A tryptophan lies among the helices of this site, with isoleucines and an alanine nearby and charged and amide side chains along the neighbouring turns. It belongs to the target, a PadR N-terminal domain-containing transcription regulator from Bacillales, which is paired here with a helical minibinder of 63 residues. All structures and effects described here come from computation and, however plausible, remain untested by experiment.

Target sequence: MSLQIFILGVLYSGNHHPYDIKKMFKKDNLEDIHTITDGTLYYNFDVLLKKECIEKISVTRDVNRPEKTTYGITDKGRETLQQGIYNSFKQLKDIPSLYSPTIFLKYVDKNKVAFLIEEGIEKFQGQLERNLLEWEVIQHEAPQSAHLIQEHVLNQKRLELDWLKKLLAYVQTL

Starting binder sequence: SNEYVRRNLKGLTQDEKIERLLELIIENKKEVGDDSIVAGQVDAKLLIVAFLVAEKRKRRAQQ

A model of the two together, with the target as the first chain:
């Protein structure tokens, strides 16, 4: 999901070996959030290579190490990255799925992203208001366990909405 | 919208409101889909209201 966006985003500005990507996760403590195995990382490079989104730039063979391949992004890869970023904001599945798209916003049309975020905020806000109305109907009959669930969900959704509003403001500065 | 929910519950008893609300939440779940950031809050409300409906139906069946 976001790993292919991250790979293409990193390769947008320069050629890399897959291990360079792994080091970025380790250095920035992202490894605790998303564990990346060598198998998963190399698999995604292979998928992108087969899709012609990346290409082999150099292959280094060392007697002490396995084959070392450096990859570069193609024109198709740049287009795939841009459409992947737009689709992430349009689908709006969850906040973590937006982290890689957010890091690489400089490669896309900021006005299009701002529009997509605005649409998402409007839908999100309408659903939050609906949630509060529905709660008003049942709150006096709901057991304490349901109150705990509602409180958690409401707090989580308010936090997510606040983040989207801050992201929109950031995009508008670009 | 809030107006849509309010109109659909107007004039109903509390028990009728809870039954009708279950239907409205199922409808909303179909509209928002499973892969939406708002799906979790819709699913949580569905769980709560479905439980309340089941409890009320159980009490009616015992009488």
């Amino acid at each position: 999901m976001s790993l292919q966006i991250f790979i293409l985003g990193v390769l947008y500005s320069g050629n890399h070996h897959p291990y360079d990507i792994k080091k970025m996760f380790k250095k920035d403590n992202l490894e605790d959030i998303h564990t990346i195995t060598d198998g998963t990382l190399y698999y995604n490079f292979d998928v992108l290579l087969k899709k012609e989104c990346i290409e082999k730039i150099s292959v280094t063979r060392d007697v002490n190490r396995p084959e070392k391949t450096t990859y570069g992004i193609t024109d198709k890869g740049r287009e795939t990255l841009q459409q992947g970023i737009y689709n992430s904001f349009k689908q709006l599945k969850d906040i973590p799925s937006l982290y890689s798209p957010t890091i690489f916003l400089k490669y896309v049309d900021k006005n299009k992203v701002a529009f997509l975020i605005e649409e998402g905020i409007e839908k999100f806000q309408g659903q939050l208001e609906r949630n509060l109305l529905e709660w008003e109907v049942i709150q006096h009959e709901a057991p304490q366990s349901a109150h705990l669930i509602q409180e958690h969900v409401l707090n989580q959704k308010r936090l997510e909405l606040d983040w989207l509003k801050k992201l929109l403001a950031y995009v508008q500065t670009l | 919208s809030n107006e849509y929910v309010r109109r659909n519950l107007k004039g109903l008893t509390q028990d009728e409101k809870i039954e009708r609300l279950l239907e409205l939440i199922i409808e909303n779940k179909k509209e928002v889909g499973d892969d939406s950031i708002v799906a979790g809050q819709v699913d949580a409300k569905l769980l709560i209201v479905a439980f309340l409906v089941a409890e009320k139906r159980k009490r009616r069946a015992q009488q």

Residues numbered up to 63 below are the binder's, and all higher numbers are the target's. Each variant is compared with the working design, the best one so far, which at first is the starting binder.

Gln14His alters a residue of the binder's second helix that hydrogen-bonds to the backbone of Val137 and rests against Glu141. The predicted effect is neutral, and glutamine stays. Histidine gives up the backbone bond but makes one to Glu141, which may be an even exchange.

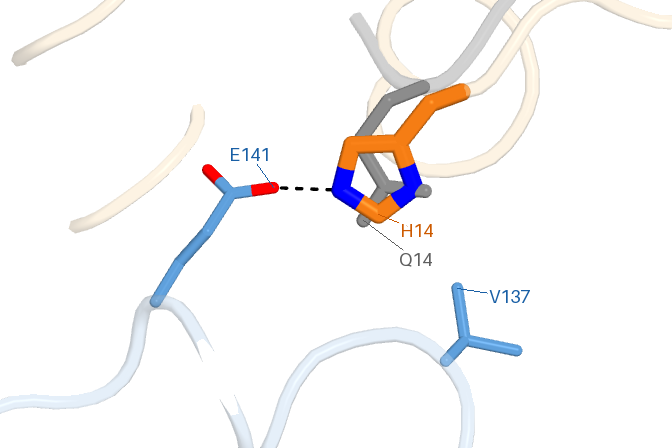
Gln14His beside target Val137 and Glu141, with the old side chain in gray, the new one in orange and target residues in blue. Only one of the repeated predictions is pictured each time, with dashes for its possible hydrogen bonds; the discussion ignores those that don't recur across predictions.

Ile48Val and Leu52Trp come together in the third helix, where Ile48 packs against Trp135, Ala146 and Ile149, and Leu52 against Ile138. Their predicted effect is negative, and the model finds no reliable placement for the binder. Shrinking one side chain while enlarging the other may spoil the fit to this nonpolar patch, though their shares cannot be separated.

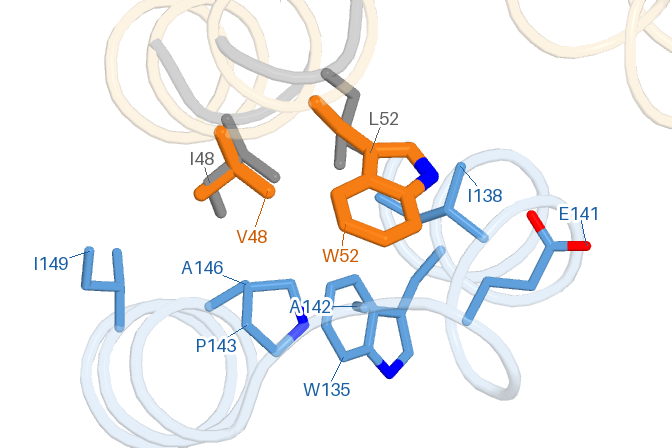
Ile48Val and Leu52Trp near target Trp135, Ile138, Ala146 and Ile149.

Leu9Pro replaces a first-helix residue that only grazes Val137. The predicted effect is strongly negative, with no dependable binding arrangement. Proline lacks the amide hydrogen that a helix uses, so the harm plausibly lies in the binder's own structure.

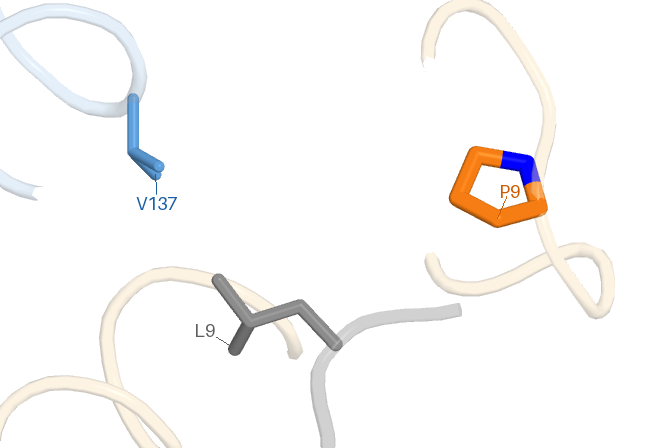
Leu9Pro near target Val137, with the variant overlaid on the earlier design's pose.

In the same helix, Val5Asp changes a side chain lying against Arg130 and Leu133. Here the predicted effect is large and negative, and the binder's position becomes uncertain. Arg130 might seem to invite an acid, but valine probably serves by covering leucine and the hydrocarbon stem of arginine, a poor setting for a carboxylate.

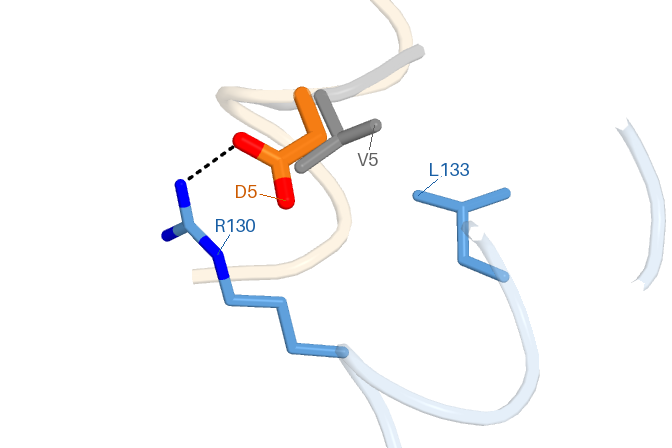
Val5Asp beside target Arg130 and Leu133.

Ile48Trp puts an indole ring where isoleucine meets Trp135, Ala146 and Ile149. The predicted effect is negative. No trustworthy complex emerges, perhaps because the ring is too bulky for the space among these residues.

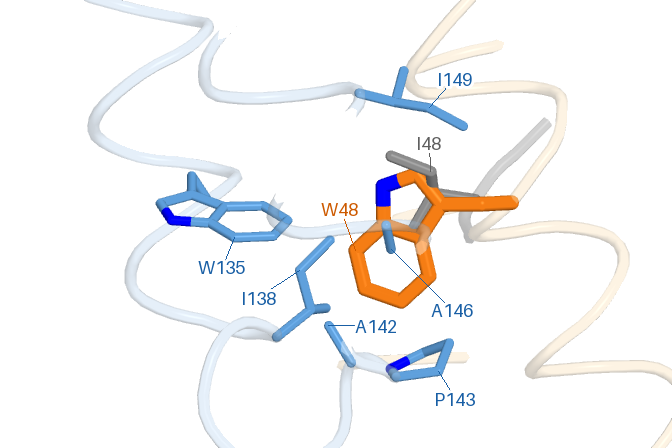
Ile48Trp among target Trp135, Ile138, Ala146 and Ile149.

Asn28Gln lengthens a second-helix side chain that hydrogen-bonds to Gln127 and leans on Arg130. This has a negative predicted effect and leaves the docking unresolved. The amide group is unchanged, which suggests that its reach matters.

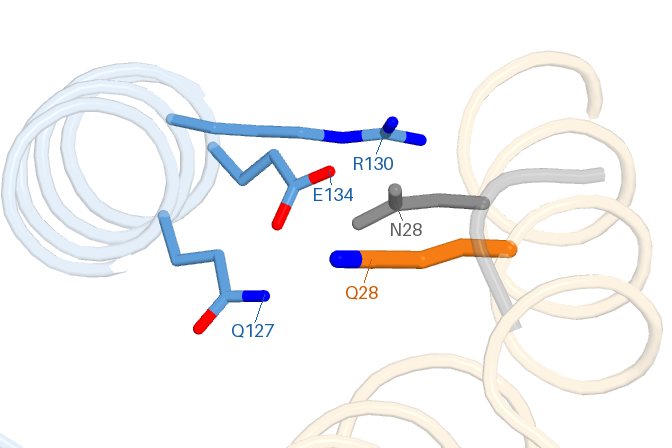
Asn28Gln near target Gln127, Arg130 and Glu134.

Leu9Met offers a flexible, unbranched side chain at the light contact with Val137. The predicted effect is negative, again without a settled placement. Since methionine suits helices, proline's backbone cannot be the whole story at this position. Leucine may support the binder's fold, but its target contacts do not explain the result.

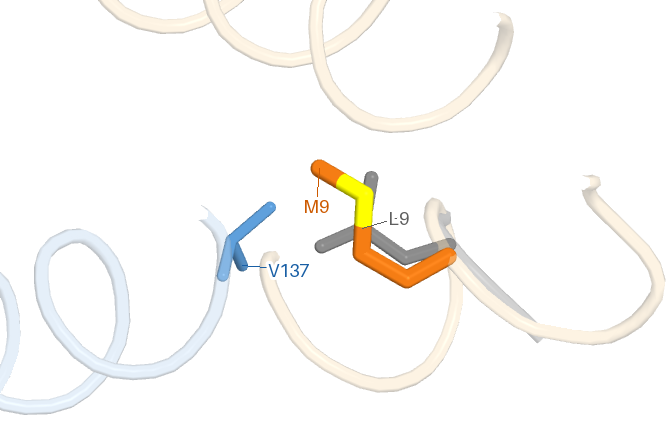
Leu9Met near target Val137.

Ser36Val falls in the loop before the third helix, where serine brushes Leu92 and Lys93. Its predicted effect is negative, and the complex is poorly defined. A branched side chain might disturb the loop and with it the neighbouring Ile37, whose backbone hydrogen-bonds to the backbones of those two target residues.

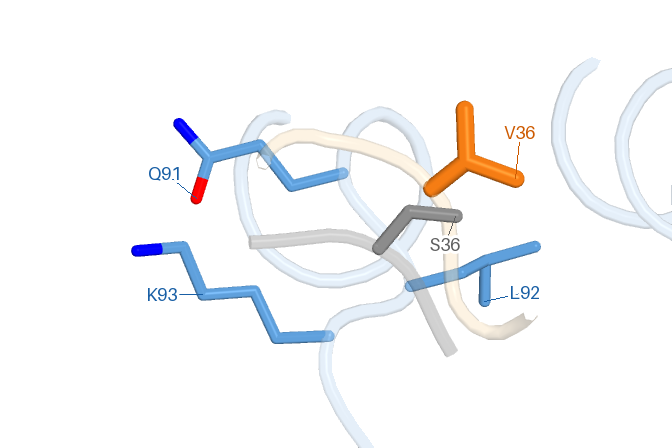
Ser36Val beside target Gln91, Leu92 and Lys93.

Lys45Ala removes a third-helix side chain that hydrogen-bonds to Asn131 and Gln150 and packs on Glu134 and Trp135. The predicted effect is positive, and this variant becomes the working design. Alanine makes only faint contact with Asn131 and Glu134, while the binder's Gln41 shifts from Gln127 to Asn131 and Val153. The lysine's bonds may not have repaid the cost of confining a long, charged side chain in these surroundings.

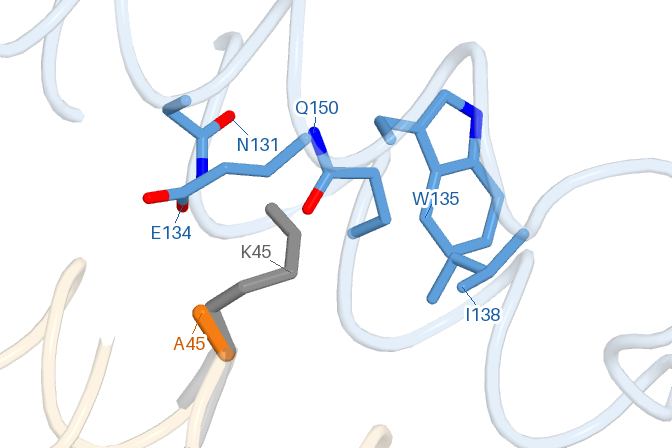
Lys45Ala near target Asn131, Glu134, Trp135 and Gln150.

Asn28Gln returns on this new background, where asparagine still engages Gln127 and Arg130. The predicted effect is strongly negative. Glutamine keeps both contacts, but the binder's Val38 loses Phe124. The longer side chain may hold its hydrogen bond at the expense of packing nearby.

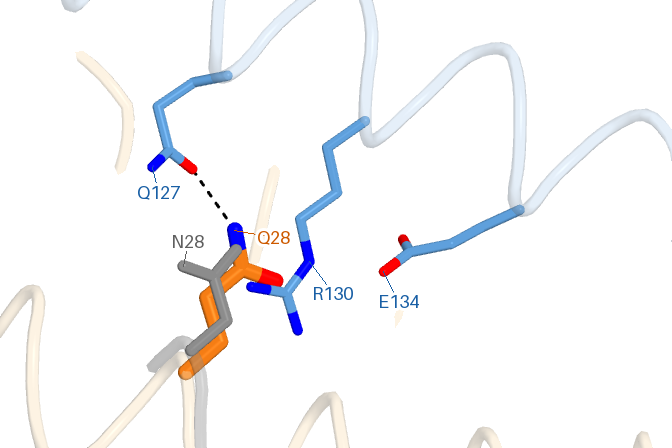
Asn28Gln in the Ala45 design, near target Gln127, Arg130 and Glu134.

Ile48Pro again changes the residue that sits on Trp135, Ala146 and Ile149, and the predicted effect is negative. Proline touches Trp135 and Ile138 but reaches neither Ala146 nor Ile149, and Gln41 slips back to Gln127. Reduced coverage of the patch and a strained helix are both likely costs.

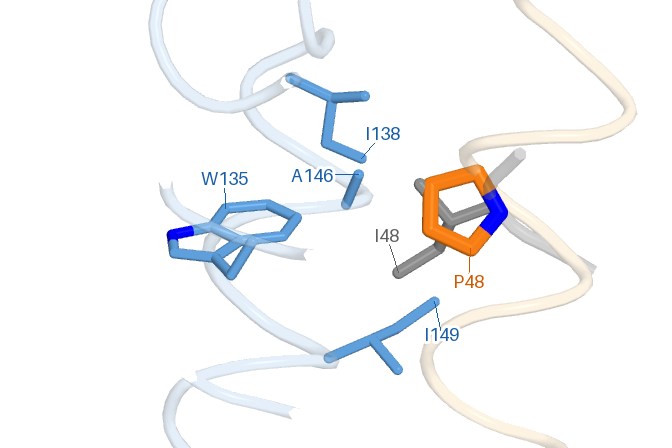
Ile48Pro among target Trp135, Ile138, Ala146 and Ile149.

The next variant combines Ile25Val, at a contact with Glu134, and Gln41Leu, where glutamine lies against Asn131, Val153 and Lys157. The predicted effect is strongly positive, and both substitutions enter the working design. Val25 scarcely reaches Glu134, whereas Leu41 keeps the glutamine's partners and adds Gln127 and Leu128. The binder's Ala44 also meets Val153. Leucine plausibly suits a recess lined by nonpolar residues and the stems of polar ones, although neither substitution is tested alone.

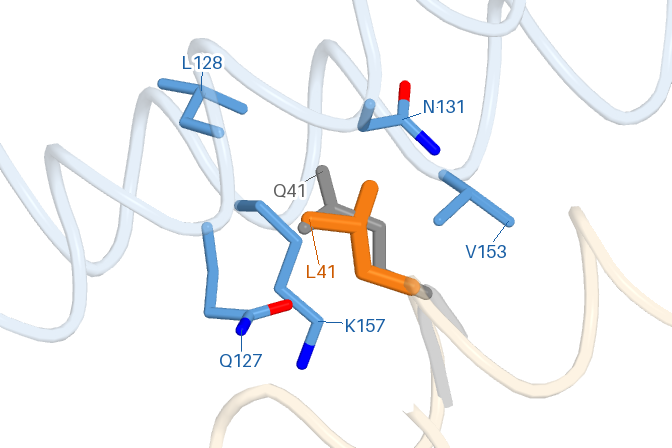
Gln41Leu among target Gln127, Leu128, Asn131, Val153 and Lys157.

Leu21His and Ile48Lys replace two hydrophobic residues, the first packed on Glu134 and Val137 and the second on Trp135, Ala146 and Ile149. A large negative effect is predicted, and no credible docking remains. Either polar group could be costly to bury, particularly a charge in the tryptophan patch.

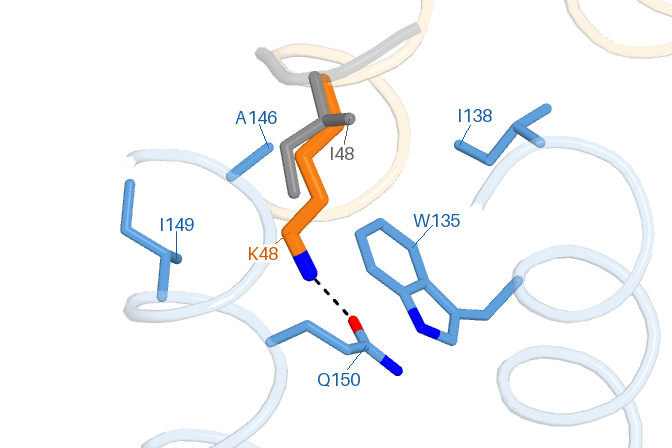
Ile48Lys near target Trp135, Ile138, Ala146, Ile149 and Gln150.

Leu24Glu is paired with Asn28Met. The backbone of Leu24 hydrogen-bonds to Arg130, and Asn28 bonds to Gln127 while resting on Arg130. Together they have a strongly negative predicted effect. Glu24 hardly meets the arginine and forms no salt bridge, while Met28 touches both target residues without a hydrogen bond. The binder's Asn2 also moves its bond from the backbone of Arg130 to that of Gly126. Losing the original polar anchors probably outweighs the new contacts.

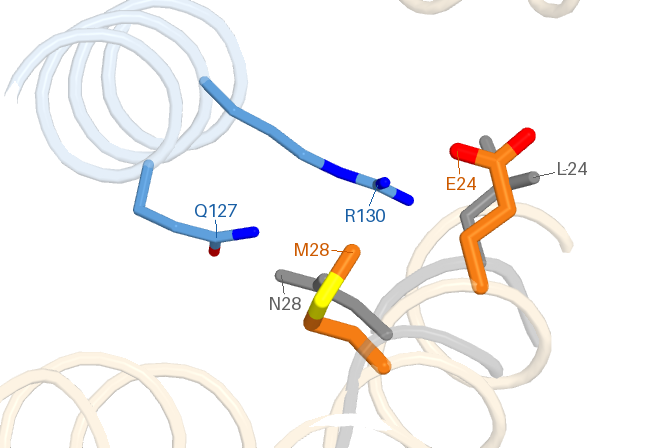
Leu24Glu and Asn28Met beside target Gln127 and Arg130.

Leu21Lys and Leu41Lys bring charges to the contact with Glu134 and Val137 and to the recess formed by Gln127, Leu128, Asn131, Val153 and Lys157. The predicted effect is large and negative, and the model cannot place the binder with confidence. Lys41 would be poorly hydrated and close to the like-charged Lys157, though Lys21 may contribute as well.

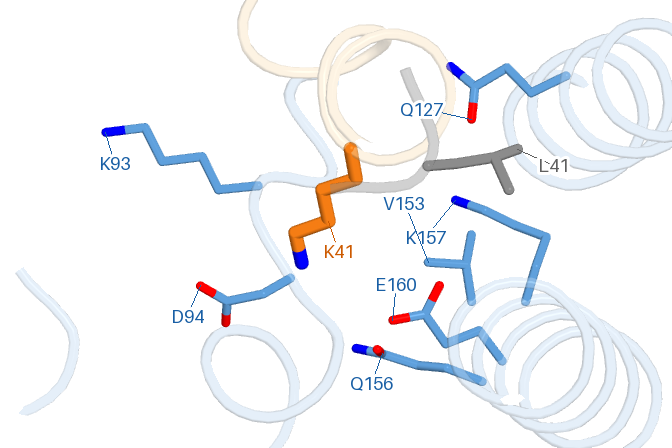
Leu41Lys near target Gln127, Val153, Lys157 and Glu160.

Val5Gln and Leu52Phe act at separate parts of the interface, with Val5 on Arg130 and Leu133, and Leu52 on Ile138 and Ala142. For the pair, the predicted effect is strongly negative. Phe52 keeps the leucine's partners and adds Glu141, but Gln5 moves to Val137. Asn2 lets go of Glu129 and Arg130, and Arg6 of Leu133. The first helix appears to have slid, consistent with a need for a nonpolar residue at position 5, though phenylalanine may share responsibility.

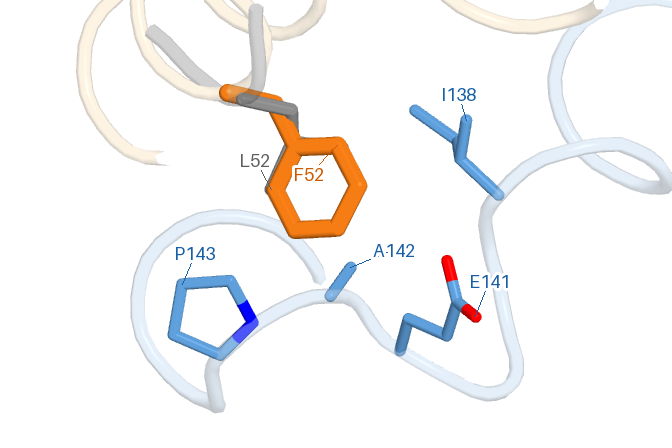
Leu52Phe beside target Ile138, Glu141, Ala142 and Pro143.

Ala45Lys restores the original residue where alanine lightly contacts Asn131 and Glu134. The predicted effect is neutral, so alanine is retained. Lysine packs on both residues and regains the bond to Gln150, without net benefit. The earlier advantage of alanine thus seems to depend on context, and it fades once Val25 and Leu41 are present.

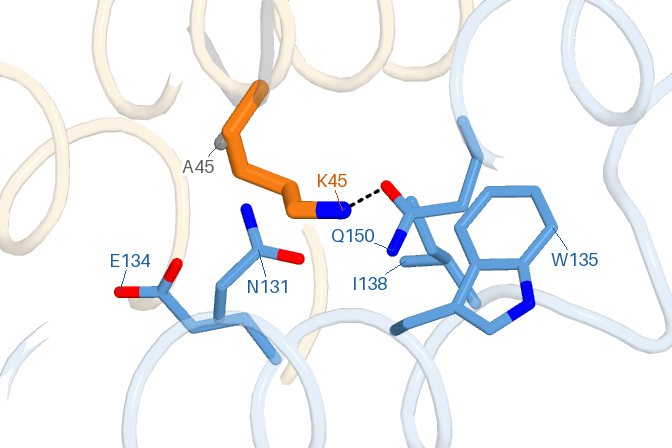
Ala45Lys near target Asn131, Glu134, Trp135 and Gln150.

Asn28Gln, at the contact with Gln127 and Arg130, is combined with Val49Pro, where valine just reaches Ile138. The predicted effect is strongly negative. Gln28 hydrogen-bonds to both its partners, and Pro49 remains marginal to Ile138, so the contacts do not explain the loss. Glutamine has already fared poorly alone, and proline may also distort the third helix.

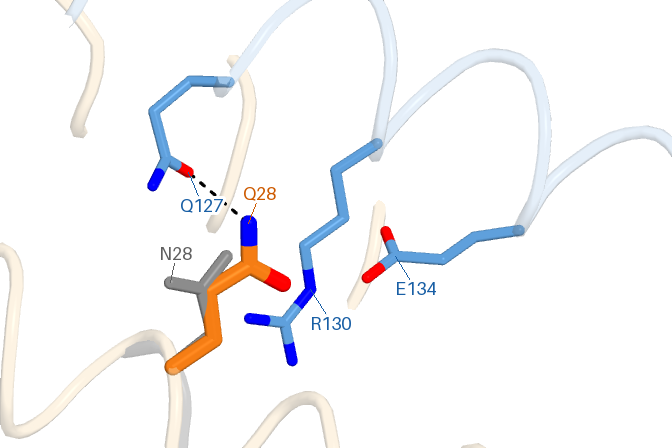
Asn28Gln, from the variant that also carries Val49Pro, near target Gln127, Arg130 and Glu134.

The best design overall carries Ile25Val, Gln41Leu and Lys45Ala. Its predicted improvement over the start is large, and its interface is modelled with confidence.

Final binder sequence: SNEYVRRNLKGLTQDEKIERLLELVIENKKEVGDDSIVAGLVDAALLIVAFLVAEKRKRRAQQ

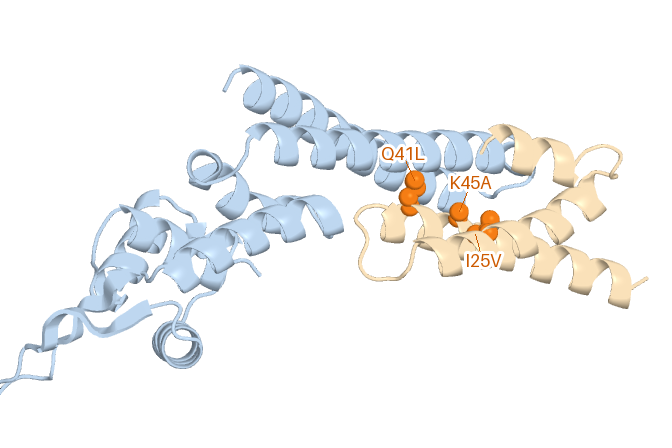
The final complex, with the target in pale blue, the binder in pale orange and the side chains that differ from the start as orange spheres.

Against this target, the predictions favor medium-sized aliphatic side chains at the main packing positions. Ile48 covers Trp135, Ala146 and Ile149, and every variant that replaces it fares worse. Leu41, introduced along with Val25, fills the recess by Leu128 and Val153, while Val5 covers Leu133 and the stem of Arg130. Leu21 on Val137 and Leu52 on Ile138 fit the same pattern, although they are changed only in pairs. Ile37, never varied, anchors the loop through backbone bonds to Leu92 and Lys93 and packing on Ile95 and Phe124.

Among the polar contacts, the predictions favor the short amide of Asn28 against Gln127 and Arg130. Position 14 accepts glutamine or histidine, and position 45 accepts alanine or lysine in the improved design. They also favor keeping Leu9 and Ser36, despite their slight contact with the target. They disfavor proline within the helices, excess bulk at position 48, and charged or polar groups at the nonpolar contacts, even where an opposite charge lies close by.